# Side-chain swaps in a minibinder against Exosporium protein C

The target is Exosporium protein C from Cohnella.

Target sequence: MTTLLAYNATVVTPITDGVQINVPQTPAGVGIATVIVNVPNVVPRYVEIRATVGIRGDEGTGQYLFRLFRGTTEIYYSLLGAEAGFEKFYLNTIQKTDGNAAPGPHAYTLSIEKFTPDLSLTVIGPVEISASVYG

Starting binder sequence: DPDAIYDVSDAELAKMSPEERKALKRKMGKAFMERNPDNKALNKVVRSLLDIQIIDPAAAFRQFLELAKQQ

A model of the two together, with the target as the first chain:
Amino acid sequence: MTTLLAYNATVVTPITDGVQINVPQTPAGVGIATVIVNVPNVVPRYVEIRATVGIRGDEGTGQYLFRLFRGTTEIYYSLLGAEAGFEKFYLNTIQKTDGNAAPGPHAYTLSIEKFTPDLSLTVIGPVEISASVYG
Amino acid sequence: DPDAIYDVSDAELAKMSPEERKALKRKMGKAFMERNPDNKALNKVVRSLLDIQIIDPAAAFRQFLELAKQQ
Repeated sequence: MTTLLAYNATVVTPITDGVQINVPQTPAGVGIATVIVNVPNVVPRYVEIRATVGIRGDEGTGQYLFRLFRGTTEIYYSLLGAEAGFEKFYLNTIQKTDGNAAPGPHAYTLSIEKFTPDLSLTVIGPVEISASVYG
Repeated sequence: DPDAIYDVSDAELAKMSPEERKALKRKMGKAFMERNPDNKALNKVVRSLLDIQIIDPAAAFRQFLELAKQQ
């Protein structure tokens, strides 16, 4: 039987235009949400990480990337595209099952960076991240 | 109030440069670890956050404070 053992969440903003965070050019990224959770010493154990990030394309067309870290270890990335035209508003959902967390506390940080130099985009919300520990 | 260092508003954070936010994060990390010297596991996680750029260190440290109370 799988049971929820621990849970935490960070809600930066629940609404569009609740924040204005410029997305930096790779390789510099910025951590836009962090959640800390304690992982009990049980076997099996899993952490489900979920995040929601609203973005607006401000200028150009190109690619950007999310990275998810456990501490300093990158455990997930996703590449996405954006434009500043009619399809300029994006709501991104990120999910990662982490089966590799040792017992004890962990910080999960979602970061964002753009690849295409002419692309300009802003994180405008919603922004939230949660961690659910199962075992 | 020793926890006042973590009471930084969204408006105050929005006025900070990346360098100012980094300095604030390091100050918060130092203060937290000095006040929780025996919590090696949690302090290891605090140190890991010093190595990555984050937009809101105050929100992260409020969670560290809550977790420290549970131990």

All structures and binding outcomes here are computed predictions, with no measurements behind them.

## The binder's loop and its flanking helices

Introduced into the starting binder, A41M with I54H is a large predicted setback for binding. Beforehand, Ala41 in binder helix 3 rests on target Pro105, while Ile54 in the binder's loop grazes target Gly31, Thr34 and Thr109. The mutant cannot be placed reliably on the target, so its contacts cannot show which swap is responsible. The start remains the running best.

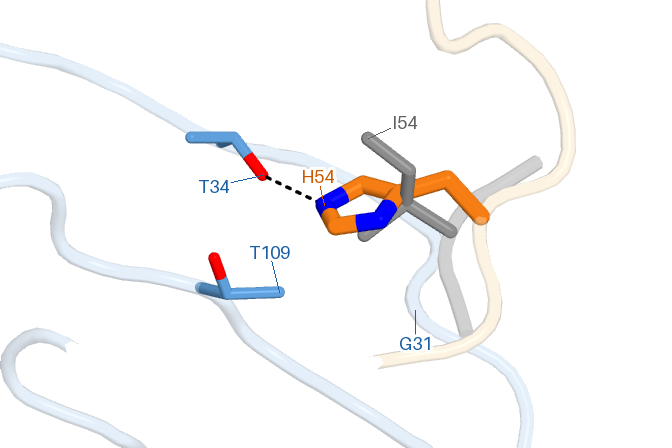
I54H near target Gly31, Thr34 and Thr109, with the old side chain in gray, the new one in orange and target residues in blue. Only one of the repeated predictions is pictured each time, with dashes for its possible hydrogen bonds; the description keeps to bonds found in a majority of the models.

As a result of I52M and Q53N, predicted affinity toward the target is gained. In the binder's loop, Ile52 touches only target Thr109, whereas the longer, flexible Met52 also reaches Phe69 and Thr72. Asn53 keeps the backbone hydrogen bond to target Gly31, adds one to the backbone of Gly29 and lies against Val30. Elsewhere, binder Gln63 gains a bond to the target's Thr34 backbone, and binder Asp51 eases away from target Thr72. Either swap could account for the gain, and both are carried forward.

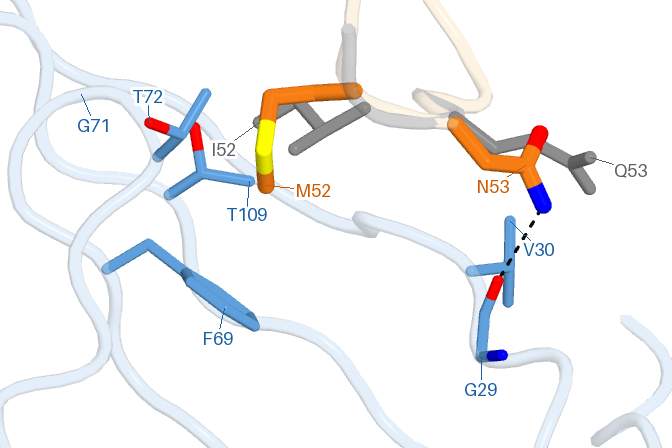
I52M and Q53N with target Gly29, Val30, Phe69, Thr72 and Thr109.

The expected effect of A41I with I54Q on affinity is strongly detrimental. Binder Ile41 meets target Pro105 as alanine does, and Gln54, like isoleucine, only skims the target. Binder Gln63 loses its bond to target Thr34, but these small differences hardly explain so large a drop. Neither swap is kept.

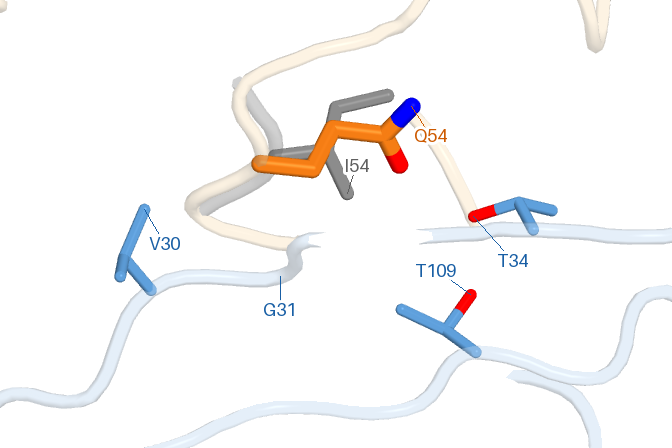
I54Q beside target Val30, Gly31, Thr34 and Thr109.

Think of A41I with F64Y as a major downgrade to predicted binding. In the running best, Ala41 touches target Pro105, and Phe64 in helix 4 sits against target Ile36. This mutant yields no trustworthy complex and is set aside. The recurrence of Ile41 suggests that bulk there is unwelcome, although the added hydroxyl of Tyr64 may also matter.

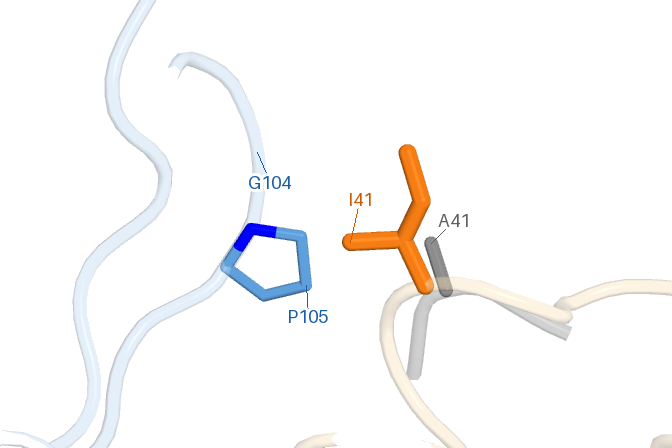
A41I beside target Gly104 and Pro105.

When V45Q and F64L are applied, predicted binding stays about the same. Val45 in binder helix 3 lies against target Pro105, His106 and Ala107. Gln45 still leans on Pro105 and His106, and its amide hydrogen-bonds to the backbones of Pro105 and Ala107. Binder Leu64 preserves the hydrophobic contact with target Ile36. The new bonds may merely repay the cost of taking an amide out of water. The running best is unchanged.

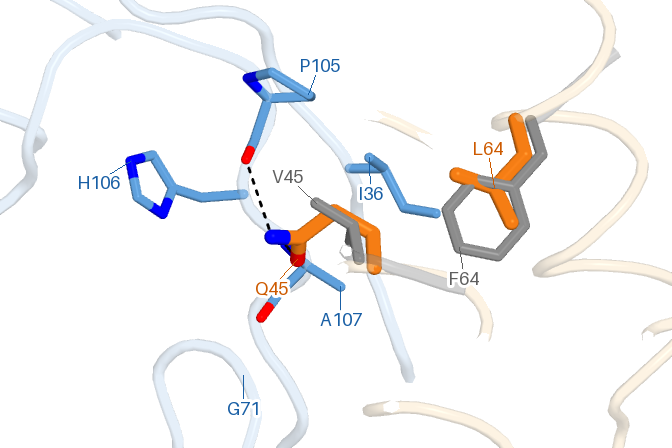
V45Q and F64L with target Ile36, Pro105, His106 and Ala107.

Introduced into the running best, N53F with F64W is a severe setback for modelled binding. Phenylalanine lacks the amide of binder Asn53, the residue that bonds to target Gly29, and Trp64 needs more room than the phenylalanine resting on target Ile36. Either could be costly, but no reliable complex is available to decide, and both swaps are dropped.

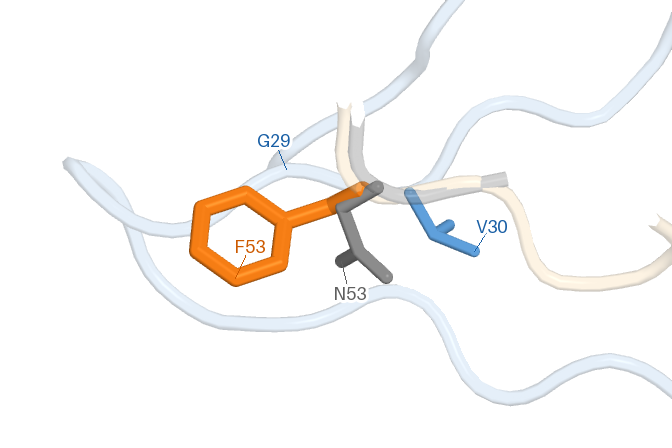
N53F near target Gly29 and Val30.

As a result of I54R and L67V, much predicted affinity is lost. Arginine brings a long, charged side chain to a binder loop position that scarcely meets the target. Valine shortens Leu67 in binder helix 4, which contacts target Ile36. The mutant's placement is too uncertain to reveal a cause, and the running best stands.

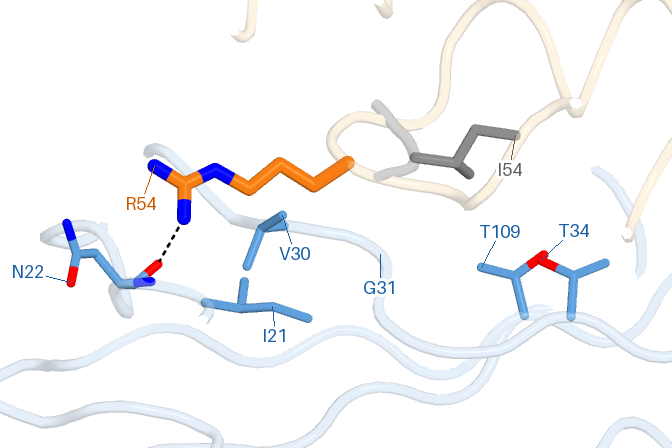
I54R among target Ile21, Asn22, Val30, Gly31, Thr34 and Thr109.

## The helices facing target Ile36 and Pro105

The computed effect of L42F with Q63A on affinity is highly detrimental. Gln63 in binder helix 4 hydrogen-bonds to target Asn8 and Thr10 and to the backbones of Thr34 and Ile36, while also leaning on Ile36. Alanine loses these bonds and only brushes Ile36. In helix 3, Phe42 retains leucine's contact with target Pro105. The missing polar network is the likelier cause, though the swaps are not tested separately. Neither is retained.

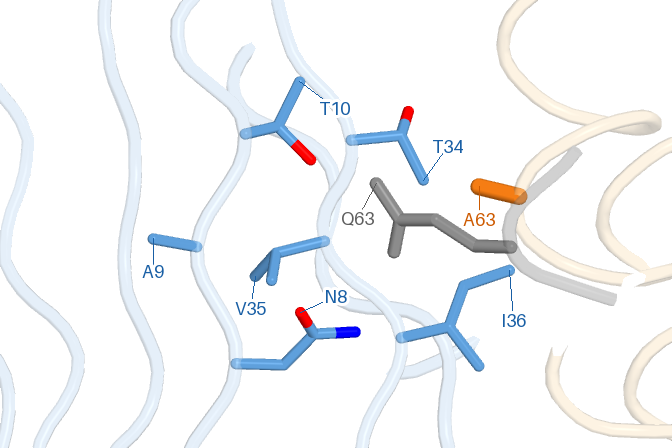
Q63A with target Asn8, Thr10, Thr34 and Ile36.

Think of Q63L with L67F as a steep downgrade to expected binding. Binder Leu63 fits against target Thr10 and Ile36 but cannot make glutamine's hydrogen bonds. Phe67 reaches beyond target Ile36 to Val37, Asn38 and Pro105, while binder Leu42, Met52 and Ile55 lose their respective contacts with target Pro105, Thr72 and Ile32. Added hydrophobic surface apparently does not make up for these losses, and the mutant is discarded.

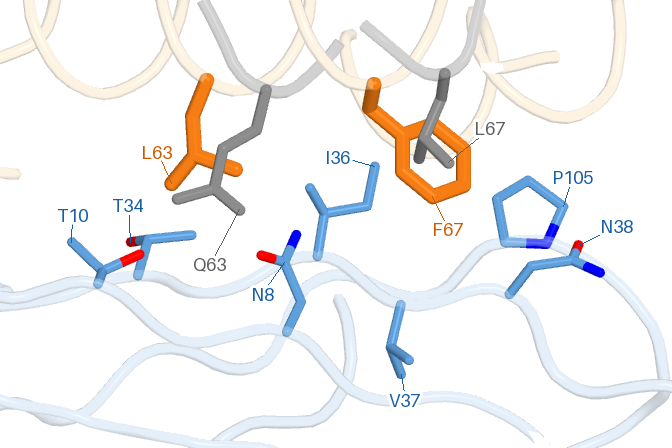
Q63L and L67F with target Asn8, Thr10, Ile36, Val37, Asn38 and Pro105.

When A41S and S48G are applied, binding is predicted to persist roughly unchanged. Both lie in binder helix 3. Serine, close to alanine in size, still touches target Pro105. Gly48 gives up the contact with target Gly71 and just grazes Thr72. The bond from binder Gln63 to target Thr34 also disappears, which suggests that it is dispensable. The running best keeps Ala41 and Ser48.

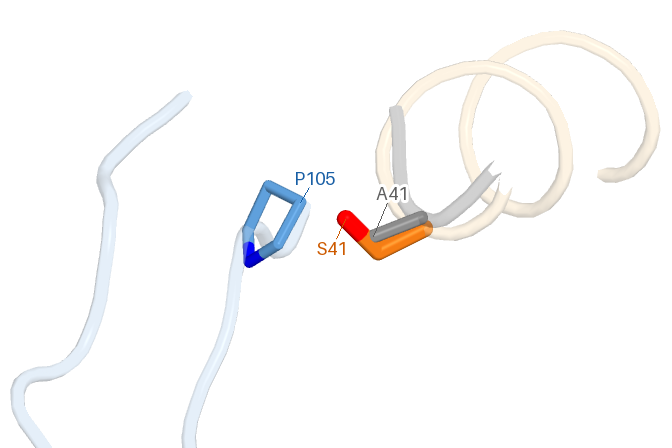
A41S beside target Pro105.

## The loop and the neighboring helical surface

Introduced into this binder, L42H with N53D is a predicted setback for binding. The more polar His42 retains little of leucine's contact with target Pro105. Asp53 keeps the backbone bond to target Gly31 but loses Gly29 and Val30, perhaps because a carboxylate cannot donate a hydrogen bond as an amide can. Binder Val45 also slips off target His106 and Ala107, and binder Gln63 trades its bond to target Asn8 for one to the Ala9 backbone. Neither swap is carried forward.

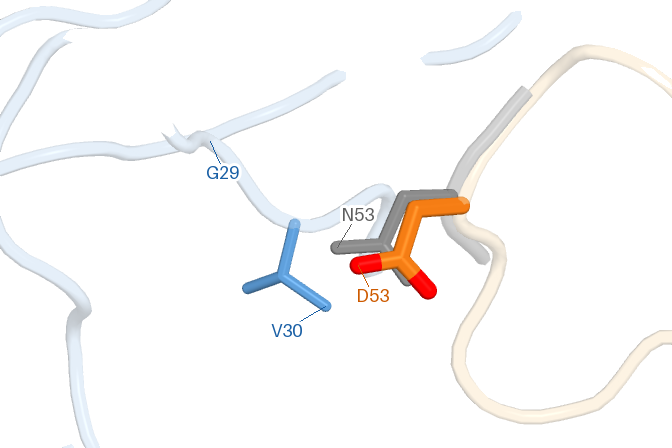
N53D near target Gly29 and Val30.

As a result of I54M and F64M, predicted affinity is neither appreciably gained nor lost. Binder Met54 settles on target Thr34, which isoleucine only brushes, and Met64 maintains the contact with target Ile36. Binder Ala60 also meets Thr34, while Val45 loses target His106 and Ala107. Both swapped positions seem to accept a flexible hydrophobic residue, but the running best stays as it is.

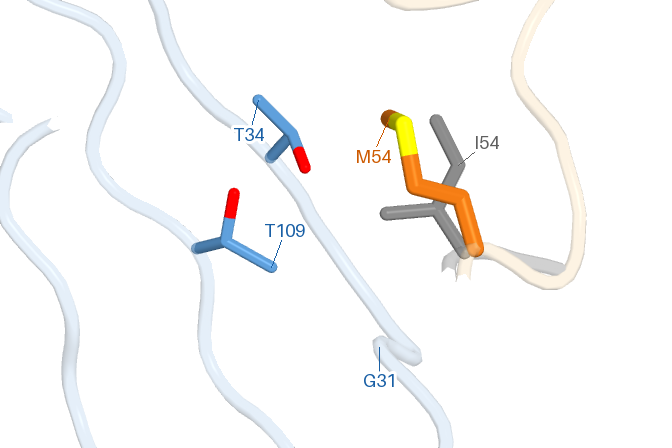
I54M beside target Gly31, Thr34 and Thr109.

The modelled effect of I54W with I55V on affinity is sharply detrimental. Binder Trp54 gains packing against target Gly31 and a hydrogen bond to Thr34. Next to it, Ile55 normally covers a hydrophobic patch of target Ile21, Val30 and Ile32. The shorter valine loses Val30 but keeps the backbone bond to Gly31. Binder Met52 also loses target Thr72. Poorer coverage of the patch or strain from the bulky indole could explain the drop, and neither swap is kept.

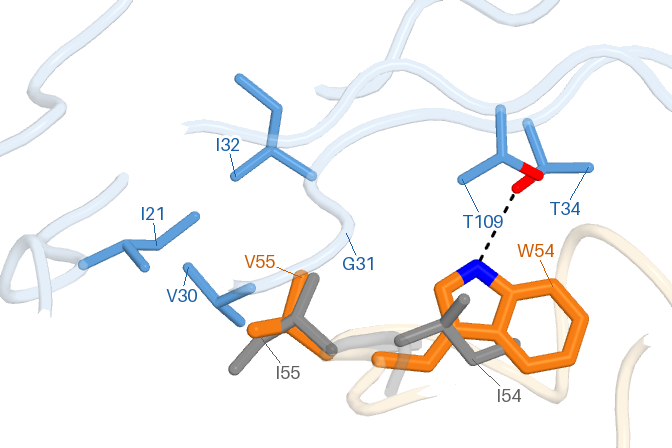
I54W and I55V with target Ile21, Val30, Gly31, Ile32 and Thr34.

Think of S48G with N53G as a large downgrade to predicted binding. Binder Gly48 again loses target Gly71. Gly53 keeps the backbone bond to target Gly31 but no longer engages Gly29 or Val30. Because S48G is tolerated alongside A41S, suspicion falls on N53G, which may also make the loop too flexible. The running best holds.

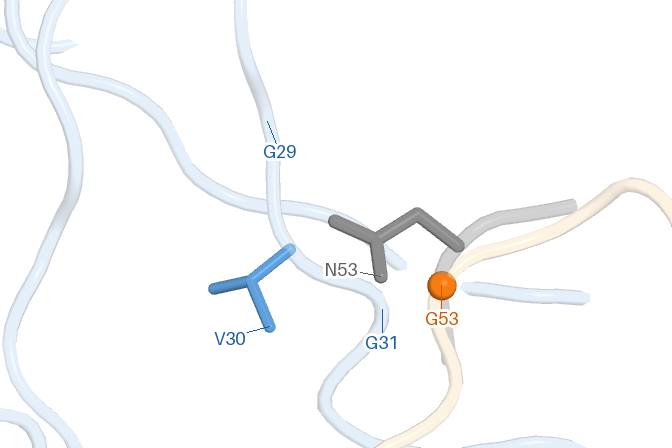
N53G with target Gly29, Val30 and Gly31.

## Along helices 3 and 4

When S48E and D51E are applied, binding to the target is expected to strengthen. In binder helix 3, Glu48 keeps serine's contact with target Gly71. Glu51, a methylene longer than aspartate, rests against target Thr72, which Asp51 hardly reaches. The extra reach may help, as may glutamate's greater preference for helices, but neither swap can be credited alone. This mutant becomes the running best.

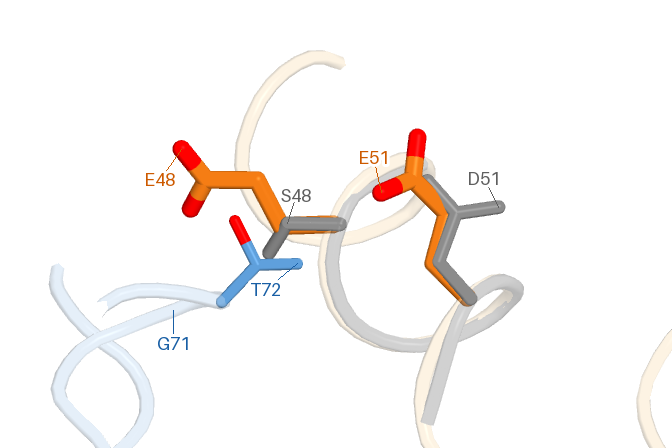
S48E and D51E beside target Gly71 and Thr72.

Introduced into the new running best, A41M with Q63V is a large setback for computed binding. Methionine adds bulk where binder Ala41 faces target Pro105. Valine cannot reproduce the hydrogen bonds of binder Gln63 to target Asn8, Thr10 and the Ile36 backbone. With no dependable complex for the mutant, both explanations remain inferences, and the swaps are dropped.

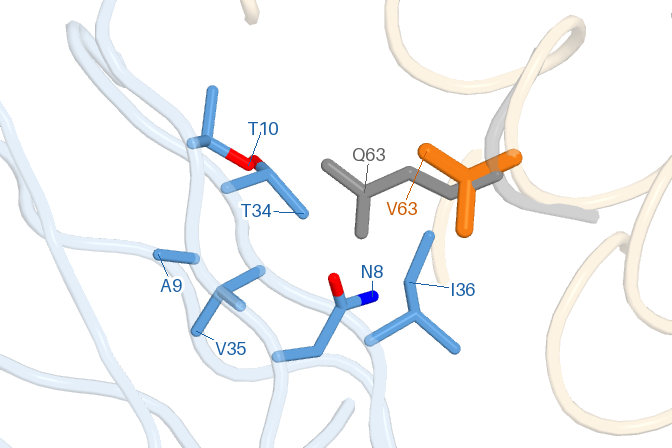
Q63V with target Asn8, Thr10, Thr34 and Ile36.

## The whole interface

The highest-ranked design in the series carries S48E, D51E, I52M and Q53N, and is predicted to bind better than the start, with a confidently modelled interface.

Final binder sequence: DPDAIYDVSDAELAKMSPEERKALKRKMGKAFMERNPDNKALNKVVRELLEMNIIDPAAAFRQFLELAKQQ

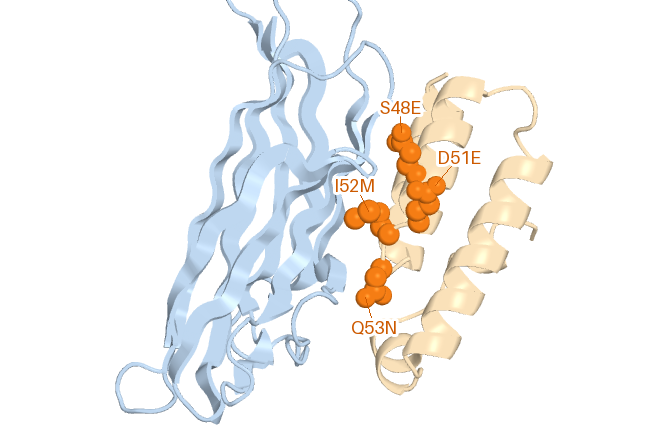
The final complex, with the target in pale blue, the binder in pale orange and side chains that differ from the start as orange spheres.

The predictions favor a binder loop whose backbone bonds to target Gly31 through positions 53 and 55. Its preferred side chains are a long hydrophobic Met52 against target Phe69, Thr72 and Thr109, a short neutral amide at Asn53 by Gly29, and Ile55 over Ile21, Val30 and Ile32.

In helix 4, they favor the amide of Gln63 for target Asn8, Thr10 and the Ile36 backbone, with hydrophobic residues at 64 and 67 covering Ile36. Phenylalanine, leucine and methionine all appear acceptable at 64. In helix 3, they favor a small residue at 41, leucine at 42 and valine or glutamine at 45 around target Pro105, plus glutamates at 48 and 51 by target Gly71 and Thr72.

The predictions disfavor replacing binder Gln63 or Asn53 with residues lacking an amide, adding bulk at 41, shortening Ile55, or placing polar, charged or aromatic residues at 54. Because every mutant pairs two swaps, these preferences at individual positions remain inferences.